# Fitting a nanobody to an aminoglycoside phosphotransferase domain

This site poses a problem of mixed chemistry. Tyrosine, isoleucine and methionine side chains offer surface to bury, but they lie among charged and polar groups that are costly to strip of water without supplying a partner. The target is an aminoglycoside phosphotransferase domain-containing protein from Leotiomyceta, possibly a single domain of it, and the binder is a 117-residue nanobody.

Target sequence: MDHLPGDNYIYIRGSLAASLPCQLATVKSLARFFAQSWLNARPIDPAQVSTTVNECVAMFHHLSNDLPSRFKSHATQLQGILPMLRSGEHPVVLTHGDLNEMNILVDHASGKITGVVDWAEASFQPFGFTLYALDNALGSMGPDGWEYFDNADYLRNEFWSTFSRLVGGLSKPVMESIRLARVAGLLIRYGTNYNKDFRGMIGVRDSSDASLRYLDALLSD

Starting nanobody: QVQLQESGGGLVQPGGSLRLSCAASGSISSFVFMGWYRQAPGKQRELVAAILSDGSTRYADSVKGRFTISRDNAKNTVYLQMNSLKPEDTAVYYCTAKSAGDPVPYWGQGTQVTVSS

Folding the sequences together gives this model.
């Protein structure tokens, strides 16, 4: 369908970065997208929650054992998500599964997100597994490495302020659980290979893989 | 793993033409797009042209009508024909490609284009 307005973010990110008002509109729109995901979390279905928790247990085990050693401390901390998922304080949500710059549509003039496309990888996951989309609104990977935009810290603060306001505030334990979910999403996306038998969550990338440069850049926070 | 190699850059007079080539080594049988970005000193990297898997093309407004992107699937090569070049087109031009199965795009090392009398 050719009815969605806007251009793919990957094509216009550079021109948008020349305008702080446009960058701000992008991160606030992204905060609204994530807030809608949070607020529309499905009612607790014990079978769906149990399935998601079991998948996370297996996945975090693989990450802890198989990632390069410099990432293993991040992977072992992911266990902290599990009690929060079981209690329902950290929701399981429908996630896009591949929320990259090609799948986000943005109005060139305003910087607002106008749509999200290509939901073929959508699945139920802990909230926050696609927060790498925020990182990709704060900087980009180029041939010489990761580069944050000049206003990245301001934009990050505006994202979280907007998100927190829209969802009614967040406690420290919930914020920590969301932080861990972002780390999990980064490790899965940039630290593992796609494998049809395991839906892309199995196998680690070797040290020369360009995707590990994303982990080196984005986990240093 | 895919590597991209650009060629065809150089020095050209205003109004002149250049043709950039980007050859992909390795197999890239399922791409989302291939394209060209450029970066002048002190400026953000910007899209120049892209060709998507369905054959559709995208161009920056500043190059529409002057630049043409094309692709040779048999050679895994993308081309950028640059006509009516202006001093403002001076930049390093980077080839990029994204495969459907990979989370990140591939980048070439860049080729310098200088438009000066």
């Amino acid at each position: 369908m050719d009815h969605l307005p806007g251009d793919n973010y990957i094509y216009i990110r550079g021109s948008l970065a020349a305008s702080l008002p446009c960058q701000l509109a992008t991160v606030k729109s992204l905060a609204r997208f994530f807030a809608q995901s949070w607020l529309n979390a499905r009612p607790i279905d014990p079978a769906q929650v149990s399935t998601t928790v079991n998948e996370c247990v297996a996945m975090f085990h693989h990450l802890s054992n198989d990632l390069p050693s410099r990432f293993k401390s991040h992977a072992t901390q992911l266990q902290g998500i599990l009690p929060m998922l079981r209690s329902g304080e950290h929701p399981v949500v429908l996630t896009h599964g591949d929320l990259n710059e090609m799948n986000i549509l943005v109005d060139h003039a305003s910087g607002k997100i106008t749509g999200v496309v290509d939901w073929a990888e959508a699945s139920f996951q802990p909230f926050g597994f696609t927060l790498y989309a925020l990182d990709n609104a704060l900087g980009s990977m180029g041939p010489d490495g990761w580069e944050y935009f000049d206003n990245a810290d301001y934009l990050r603060n505006e994202f979280w302020s907007t998100f927190s306001r829209l969802v009614g505030g967040l406690s420290k334990p919930v914020m920590e659980s969301i932080r861990l979910a972002r780390v999990a999403g980064l490790l899965i996306r940039y630290g593992t290979n796609y494998n049809k038998d395991f839906r892309g969550m199995i196998g680690v990338r070797d040290s020369s893989d360009a995707s590990l440069r994303y982990l080196d850049a984005l986990l240093s926070d | 793993q895919v590597q991209l190699q650009e060629s065809g850059g150089g020095l050209v007079q205003p109004g002149g033409s250049l043709r950039l080539s980007c050859a992909a080594s390795g197999s890239i049988s399922s791409f989302v797009f291939m394209g060209w970005y450029r970066q002048a000193p002190g400026k953000q990297r910007e899209l120049v042209a892209a060709i998507l898997s369905d054959g559709s093309t995208r161009y920056a407004d500043s190059v529409k009508g002057r630049f043409t992107i094309s692709r040779d699937n048999a050679k895994n090569t993308v081309y950028l024909q640059m006509n009516s070049l202006k001093p403002e087109d001076t930049a390093v031009y980077y080839c990029t490609a994204k495969s459907a199965g990979d989370p990140v795009p591939y980048w070439g090392q860049g080729t310098q284009v200088t438009v000066s009398s």

All structures and binding changes here come from a computational model that evaluates predicted interfaces, and none is measured. Residues are numbered sequentially along each chain, not by an antibody scheme. Every substitution is in the nanobody, and each mutant is compared with the parent sequence, the best design up to that point.

## 1. R58Q

The binder's R58, in CDR2, forms a salt bridge with the target's D7, hydrogen-bonds to N8 and lies against Y11. What R58Q produces is weaker predicted binding, so the parent sequence stays. The model cannot place this mutant reliably. Glutamine may simply give up the salt bridge and some contact surface without offering anything in return.

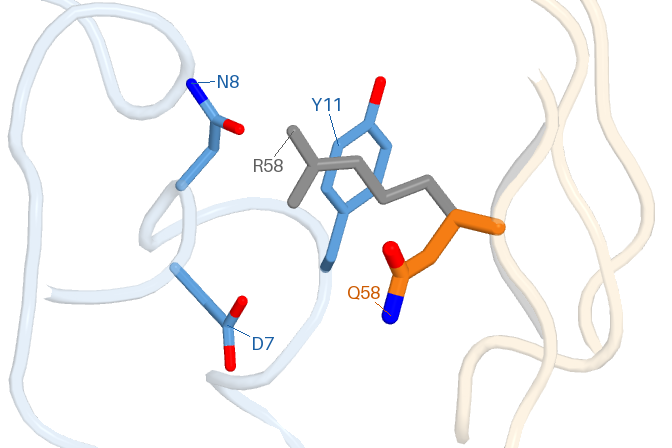
R58Q, laid onto the earlier design's pose near target residues D7, N8 and Y11, with the old side chain gray, the new one orange and the target's residues blue. Dashes in these pictures mark polar contacts in a single prediction; the discussion ignores those that don't recur across predictions.

## 2. L52F

Also in CDR2, L52 only grazes the target's Y11 and M102. If L52F is made, binding is expected to be poorer, and the substitution is dropped. No dependable structure emerges, but a rigid ring may be harder to accommodate here than leucine.

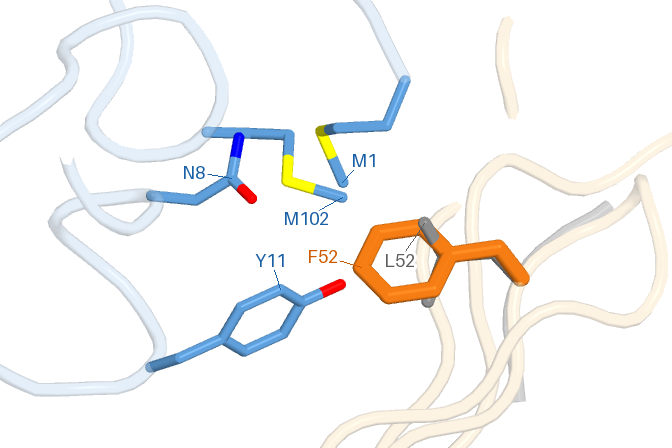
L52F with target residues M1, N8, Y11 and M102.

## 3. A50K+V104I

A50 in CDR2 touches the target's Y11, while V104 in CDR3 rests against its Y190 and Y214. According to the structural model, A50K+V104I decreases binding, and neither substitution is kept. The pose is uncertain. A long, charged lysine could crowd the target's Y11, but its effect cannot be separated from that of the isoleucine.

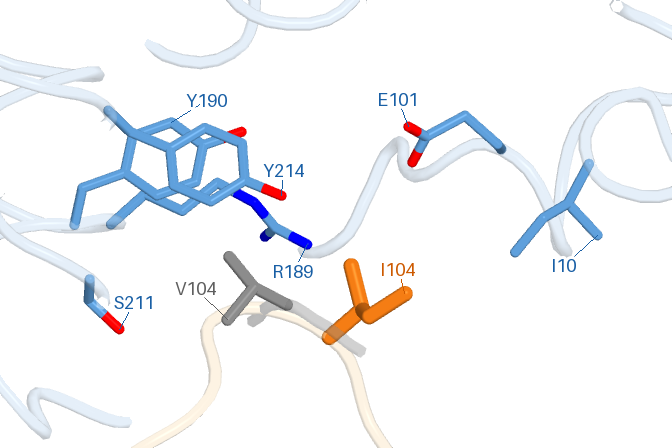
V104I with target residues I10, E101, R189, Y190, S211 and Y214.

## 4. L52W

Tryptophan now replaces the leucine that brushes the target's Y11 and M102. Predicted binding under L52W is impaired, so leucine remains. Again the complex is poorly defined. Together with L52F, this suggests that aromatic bulk does not suit the position.

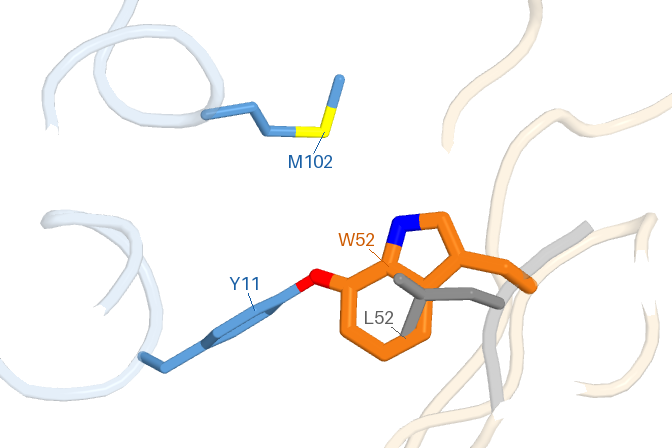
L52W with target residues Y11 and M102.

## 5. R58K+P103W

R58 engages the target's D7, N8 and Y11, and P103 in CDR3 nestles against its R189, Y190 and R205. The model expects weaker binding from R58K+P103W, which is discarded. It finds no trustworthy pose. Lysine keeps the charge but loses arginine's flat end group, while tryptophan adds bulk and removes proline's backbone restraint, so either could be responsible.

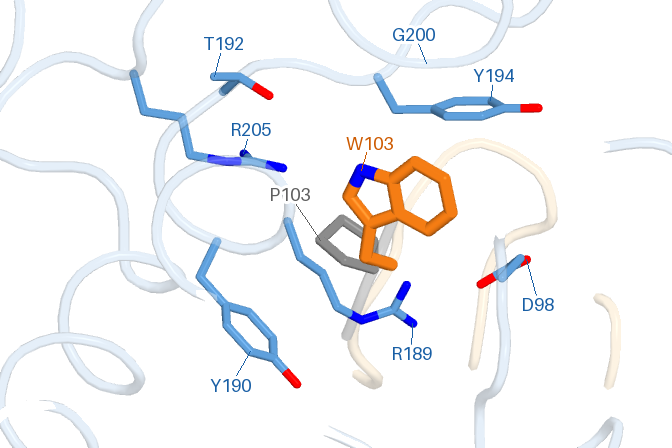
P103W with target residues D98, R189, Y190, T192, Y194, G200 and R205.

## 6. K98H

K98, in CDR3, makes only glancing contact with the target's N100. If K98H is made, predicted binding is poorer, and lysine is retained. The mutant's placement is unclear, and so light an original contact does not explain the loss.

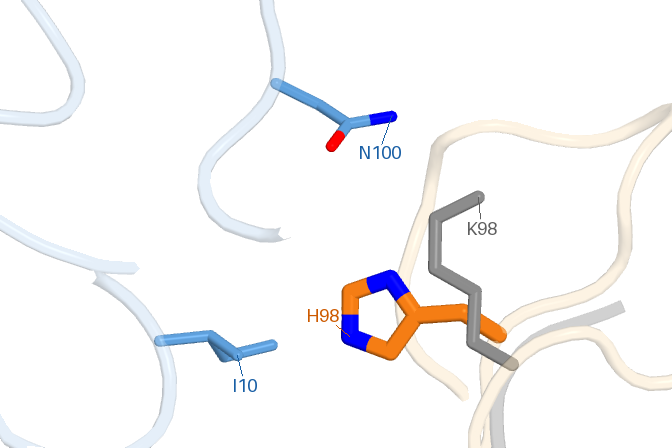
K98H with target residues I10 and N100.

## 7. L52R

This mutant puts arginine in place of L52, at the fringe of the target's Y11 and M102. According to the structural model, L52R increases binding, and it enters the parent sequence. R52 hydrogen-bonds to the target's N8 and Y11. A flexible chain tipped with hydrogen-bond donors can probably reach polar partners that leucine and the aromatic rings cannot use well.

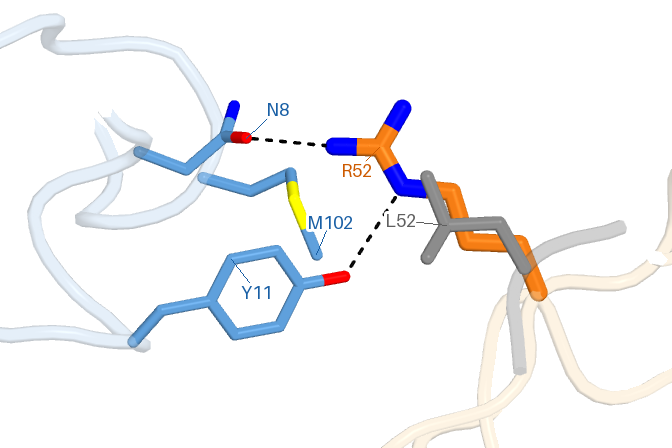
L52R with target residues N8, Y11 and M102.

## 8. R58Y+V104Y

In the current parent sequence, R58 pairs with the target's D7 and leans on Y11, while V104 touches the target's Y190, S211 and Y214. Predicted binding under R58Y+V104Y is greatly improved, and both substitutions are carried forward.

Y58 keeps the contact with the target's Y11 without the salt bridge. Y104 meets the target's M141, A210, S211 and Y214 and hydrogen-bonds to R213. Elsewhere, the binder's F33, D102 and P105 gain contacts, while its Y37 and P103 lose some. Broader ring surfaces may account for the gain, but neither tyrosine can be credited alone.

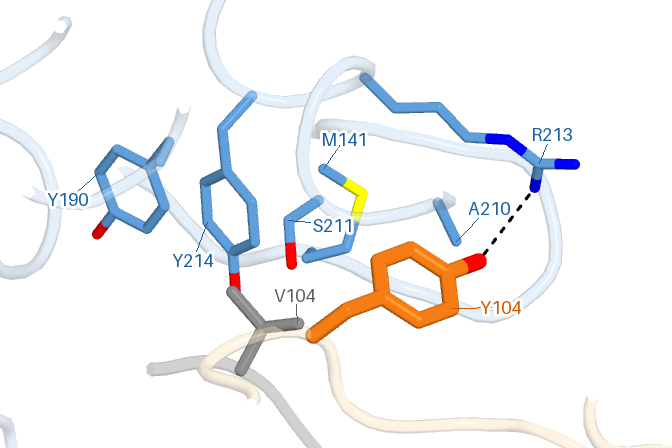
V104Y with target residues M141, Y190, A210, S211, R213 and Y214.

## 9. Y104H

Y104 spans the target's M141, A210, S211 and Y214, with a hydrogen bond to R213. What Y104H produces in the model is much weaker binding, so tyrosine stays. Histidine loses the target's M141 and R213 and hydrogen-bonds to S211, while the binder's D102 trades that serine for a salt bridge with the target's R205. With contacts both gained and lost, the structure does not readily explain so large a drop.

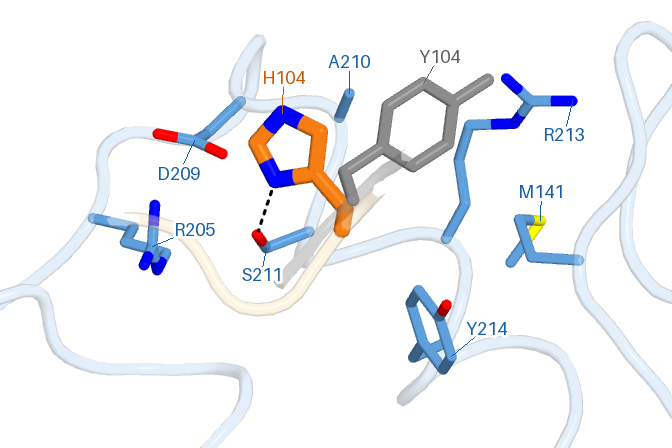
Y104H with target residues M141, R205, D209, A210, S211, R213 and Y214.

## 10. P105F

P105, in CDR3, sits against the target's M141 and Y214. If P105F is made, binding is likely to be better, and this mutant becomes the parent sequence. The new ring reaches the target's I10, and the backbone at 105 hydrogen-bonds to its Y214. Hydrophobic contact and a backbone freed from proline's ring plausibly both help. The interface also shifts: the binder's K98 meets the target's M102, and Y104 leaves the target's M141.

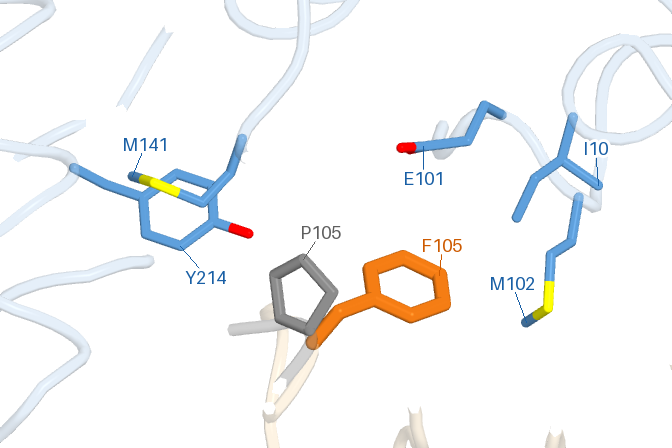
P105F with target residues I10, E101, M102, M141 and Y214.

## 11. Y104R

Y104 now hydrogen-bonds to the target's D209 and touches S211 and Y214. According to the structural model, Y104R leaves binding about the same, and it is not adopted. Arginine keeps the latter contacts and forms a salt bridge with the target's D209, but also approaches its positive R205. Attraction and repulsion may roughly cancel.

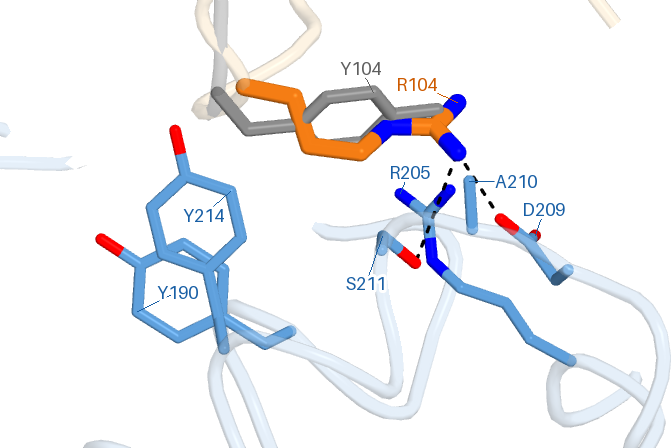
Y104R with target residues Y190, R205, D209, A210, S211 and Y214.

## 12. Y58S+F105R

Y58 lies against the target's Y11 and hydrogen-bonds to its backbone, while F105 contacts the target's I10 and, through its own backbone, Y214. Predicted binding under Y58S+F105R is severely impaired, and the pair is rejected. No reliable complex is obtained. Removing both rings probably sacrifices nonpolar contact, though the share of each is unknown.

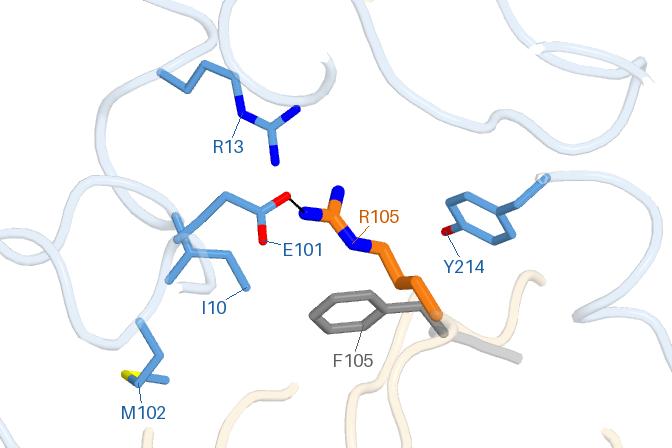
F105R with target residues I10, R13, E101, M102 and Y214.

## 13. Y104S+F105Y

Y104 touches the target's D209, S211 and Y214, and F105 its I10 and Y214. What Y104S+F105Y produces is essentially unaltered predicted binding, so the parent sequence stands. S104 still touches the target's S211 and Y214, now hydrogen-bonding to the former. Y105 preserves phenylalanine's contacts and adds the target's E101. A large side chain at 104 seems dispensable here, although the substitutions could be offsetting each other.

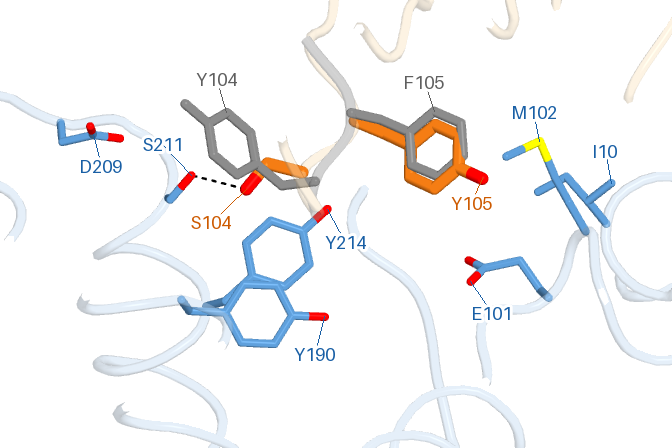
Y104S+F105Y with target residues I10, E101, M102, Y190, D209, S211 and Y214.

## 14. Y104P

Proline replaces the tyrosine that bonds to the target's D209 and rests on S211 and Y214. If Y104P is made, binding is predicted to be better, and it is carried forward. P104 gives up the hydrogen bond but keeps the other contacts. The binder's Y106 now reaches the target's A210, and R52 its M102. A compact, nonpolar residue may let the loop settle more closely.

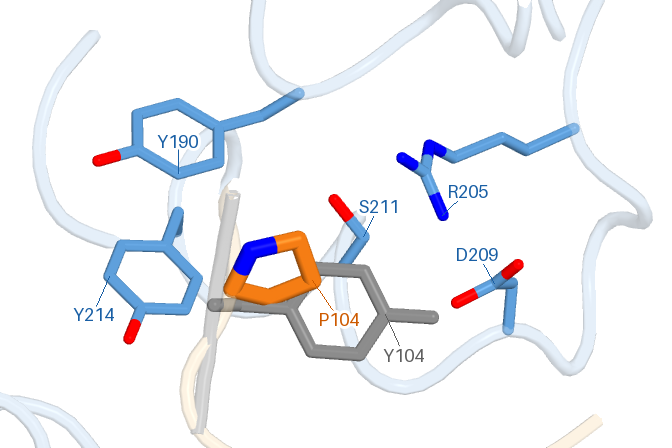
Y104P with target residues Y190, R205, D209, S211 and Y214.

## 15. P104A

P104 fits against the target's S211 and Y214. According to the structural model, P104A leaves binding largely unaffected, and proline is kept. Alanine touches the same residues, which suggests that small size and nonpolar character matter more here than proline's rigidity.

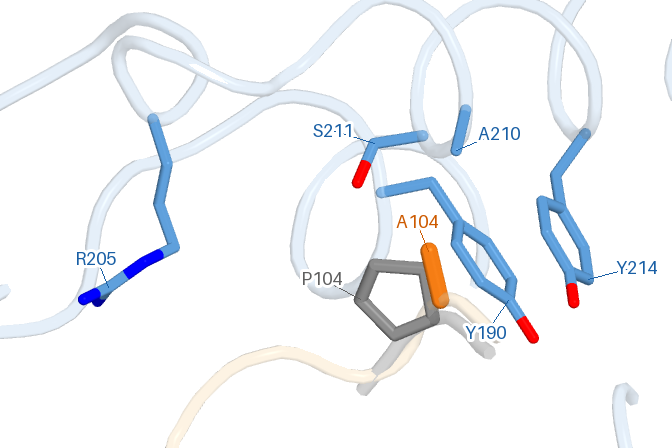
P104A with target residues Y190, R205, A210, S211 and Y214.

## 16. R52Y

R52 hydrogen-bonds to the target's Y11 and runs alongside its M102. Predicted binding under R52Y is strongly impaired, so arginine remains. Tyrosine touches both residues but loses the hydrogen bond. As with phenylalanine and tryptophan, a ring seems a poor substitute for a flexible chain at this position.

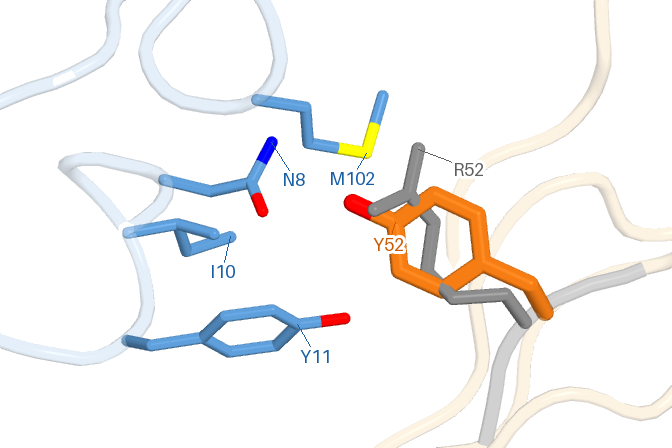
R52Y with target residues N8, I10, Y11 and M102.

## 17. Y58F

Y58 contacts the target's Y11 and hydrogen-bonds to its backbone. The model expects about the same binding from Y58F, and the parent sequence is unchanged. F58 keeps the contact without the hydrogen bond, implying that the ring matters more than the hydroxyl.

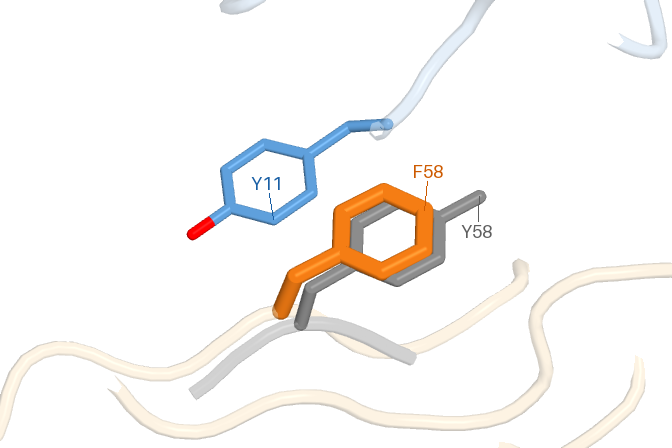
Y58F with target residue Y11.

## What this target wants from a binder

The best design is the one from mutant 14, carrying L52R+R58Y+V104P+P105F. Its predicted binding is far better than that of the starting nanobody, and its interface is modelled with confidence.

Final sequence: QVQLQESGGGLVQPGGSLRLSCAASGSISSFVFMGWYRQAPGKQRELVAAIRSDGSTYYADSVKGRFTISRDNAKNTVYLQMNSLKPEDTAVYYCTAKSAGDPPFYWGQGTQVTVSS

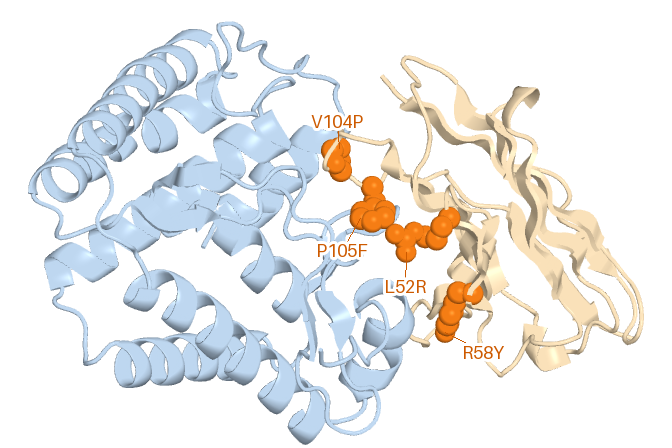
The whole final complex, with the target pale blue, the binder pale orange and the side chains that differ from the start as orange spheres.

Around the target's I10, Y11 and M102, the predictions favor nonpolar contact combined with a well-placed hydrogen bond. The binder's position 52 does best with arginine, which bonds to the target's Y11. Position 58 accepts tyrosine or phenylalanine against that same residue, and the original salt bridge is not required. An aromatic ring at 105 covers the target's I10, with the binder's F33 and L47 also contributing to this patch.

Against the target's S211 and Y214, the predictions favor proline or alanine at binder position 104 once F105 is present. The neighboring P103 meets the target's R189 and Y190, and D102 pairs with its R205. The framework participates too: R45, Y94 and W107 gather around the target's P143, and R45 forms a salt bridge with its E147, although these positions are never varied.

The predictions argue against aromatic residues at binder position 52, glutamine at 58, and histidine at 98 or 104. A50K, V104I, R58K, P103W, Y58S and F105R appear only in losing pairs, so they warrant caution without individual blame. Arginine at 104 brings no predicted gain, so a new salt bridge should always be weighed against the like charges nearby.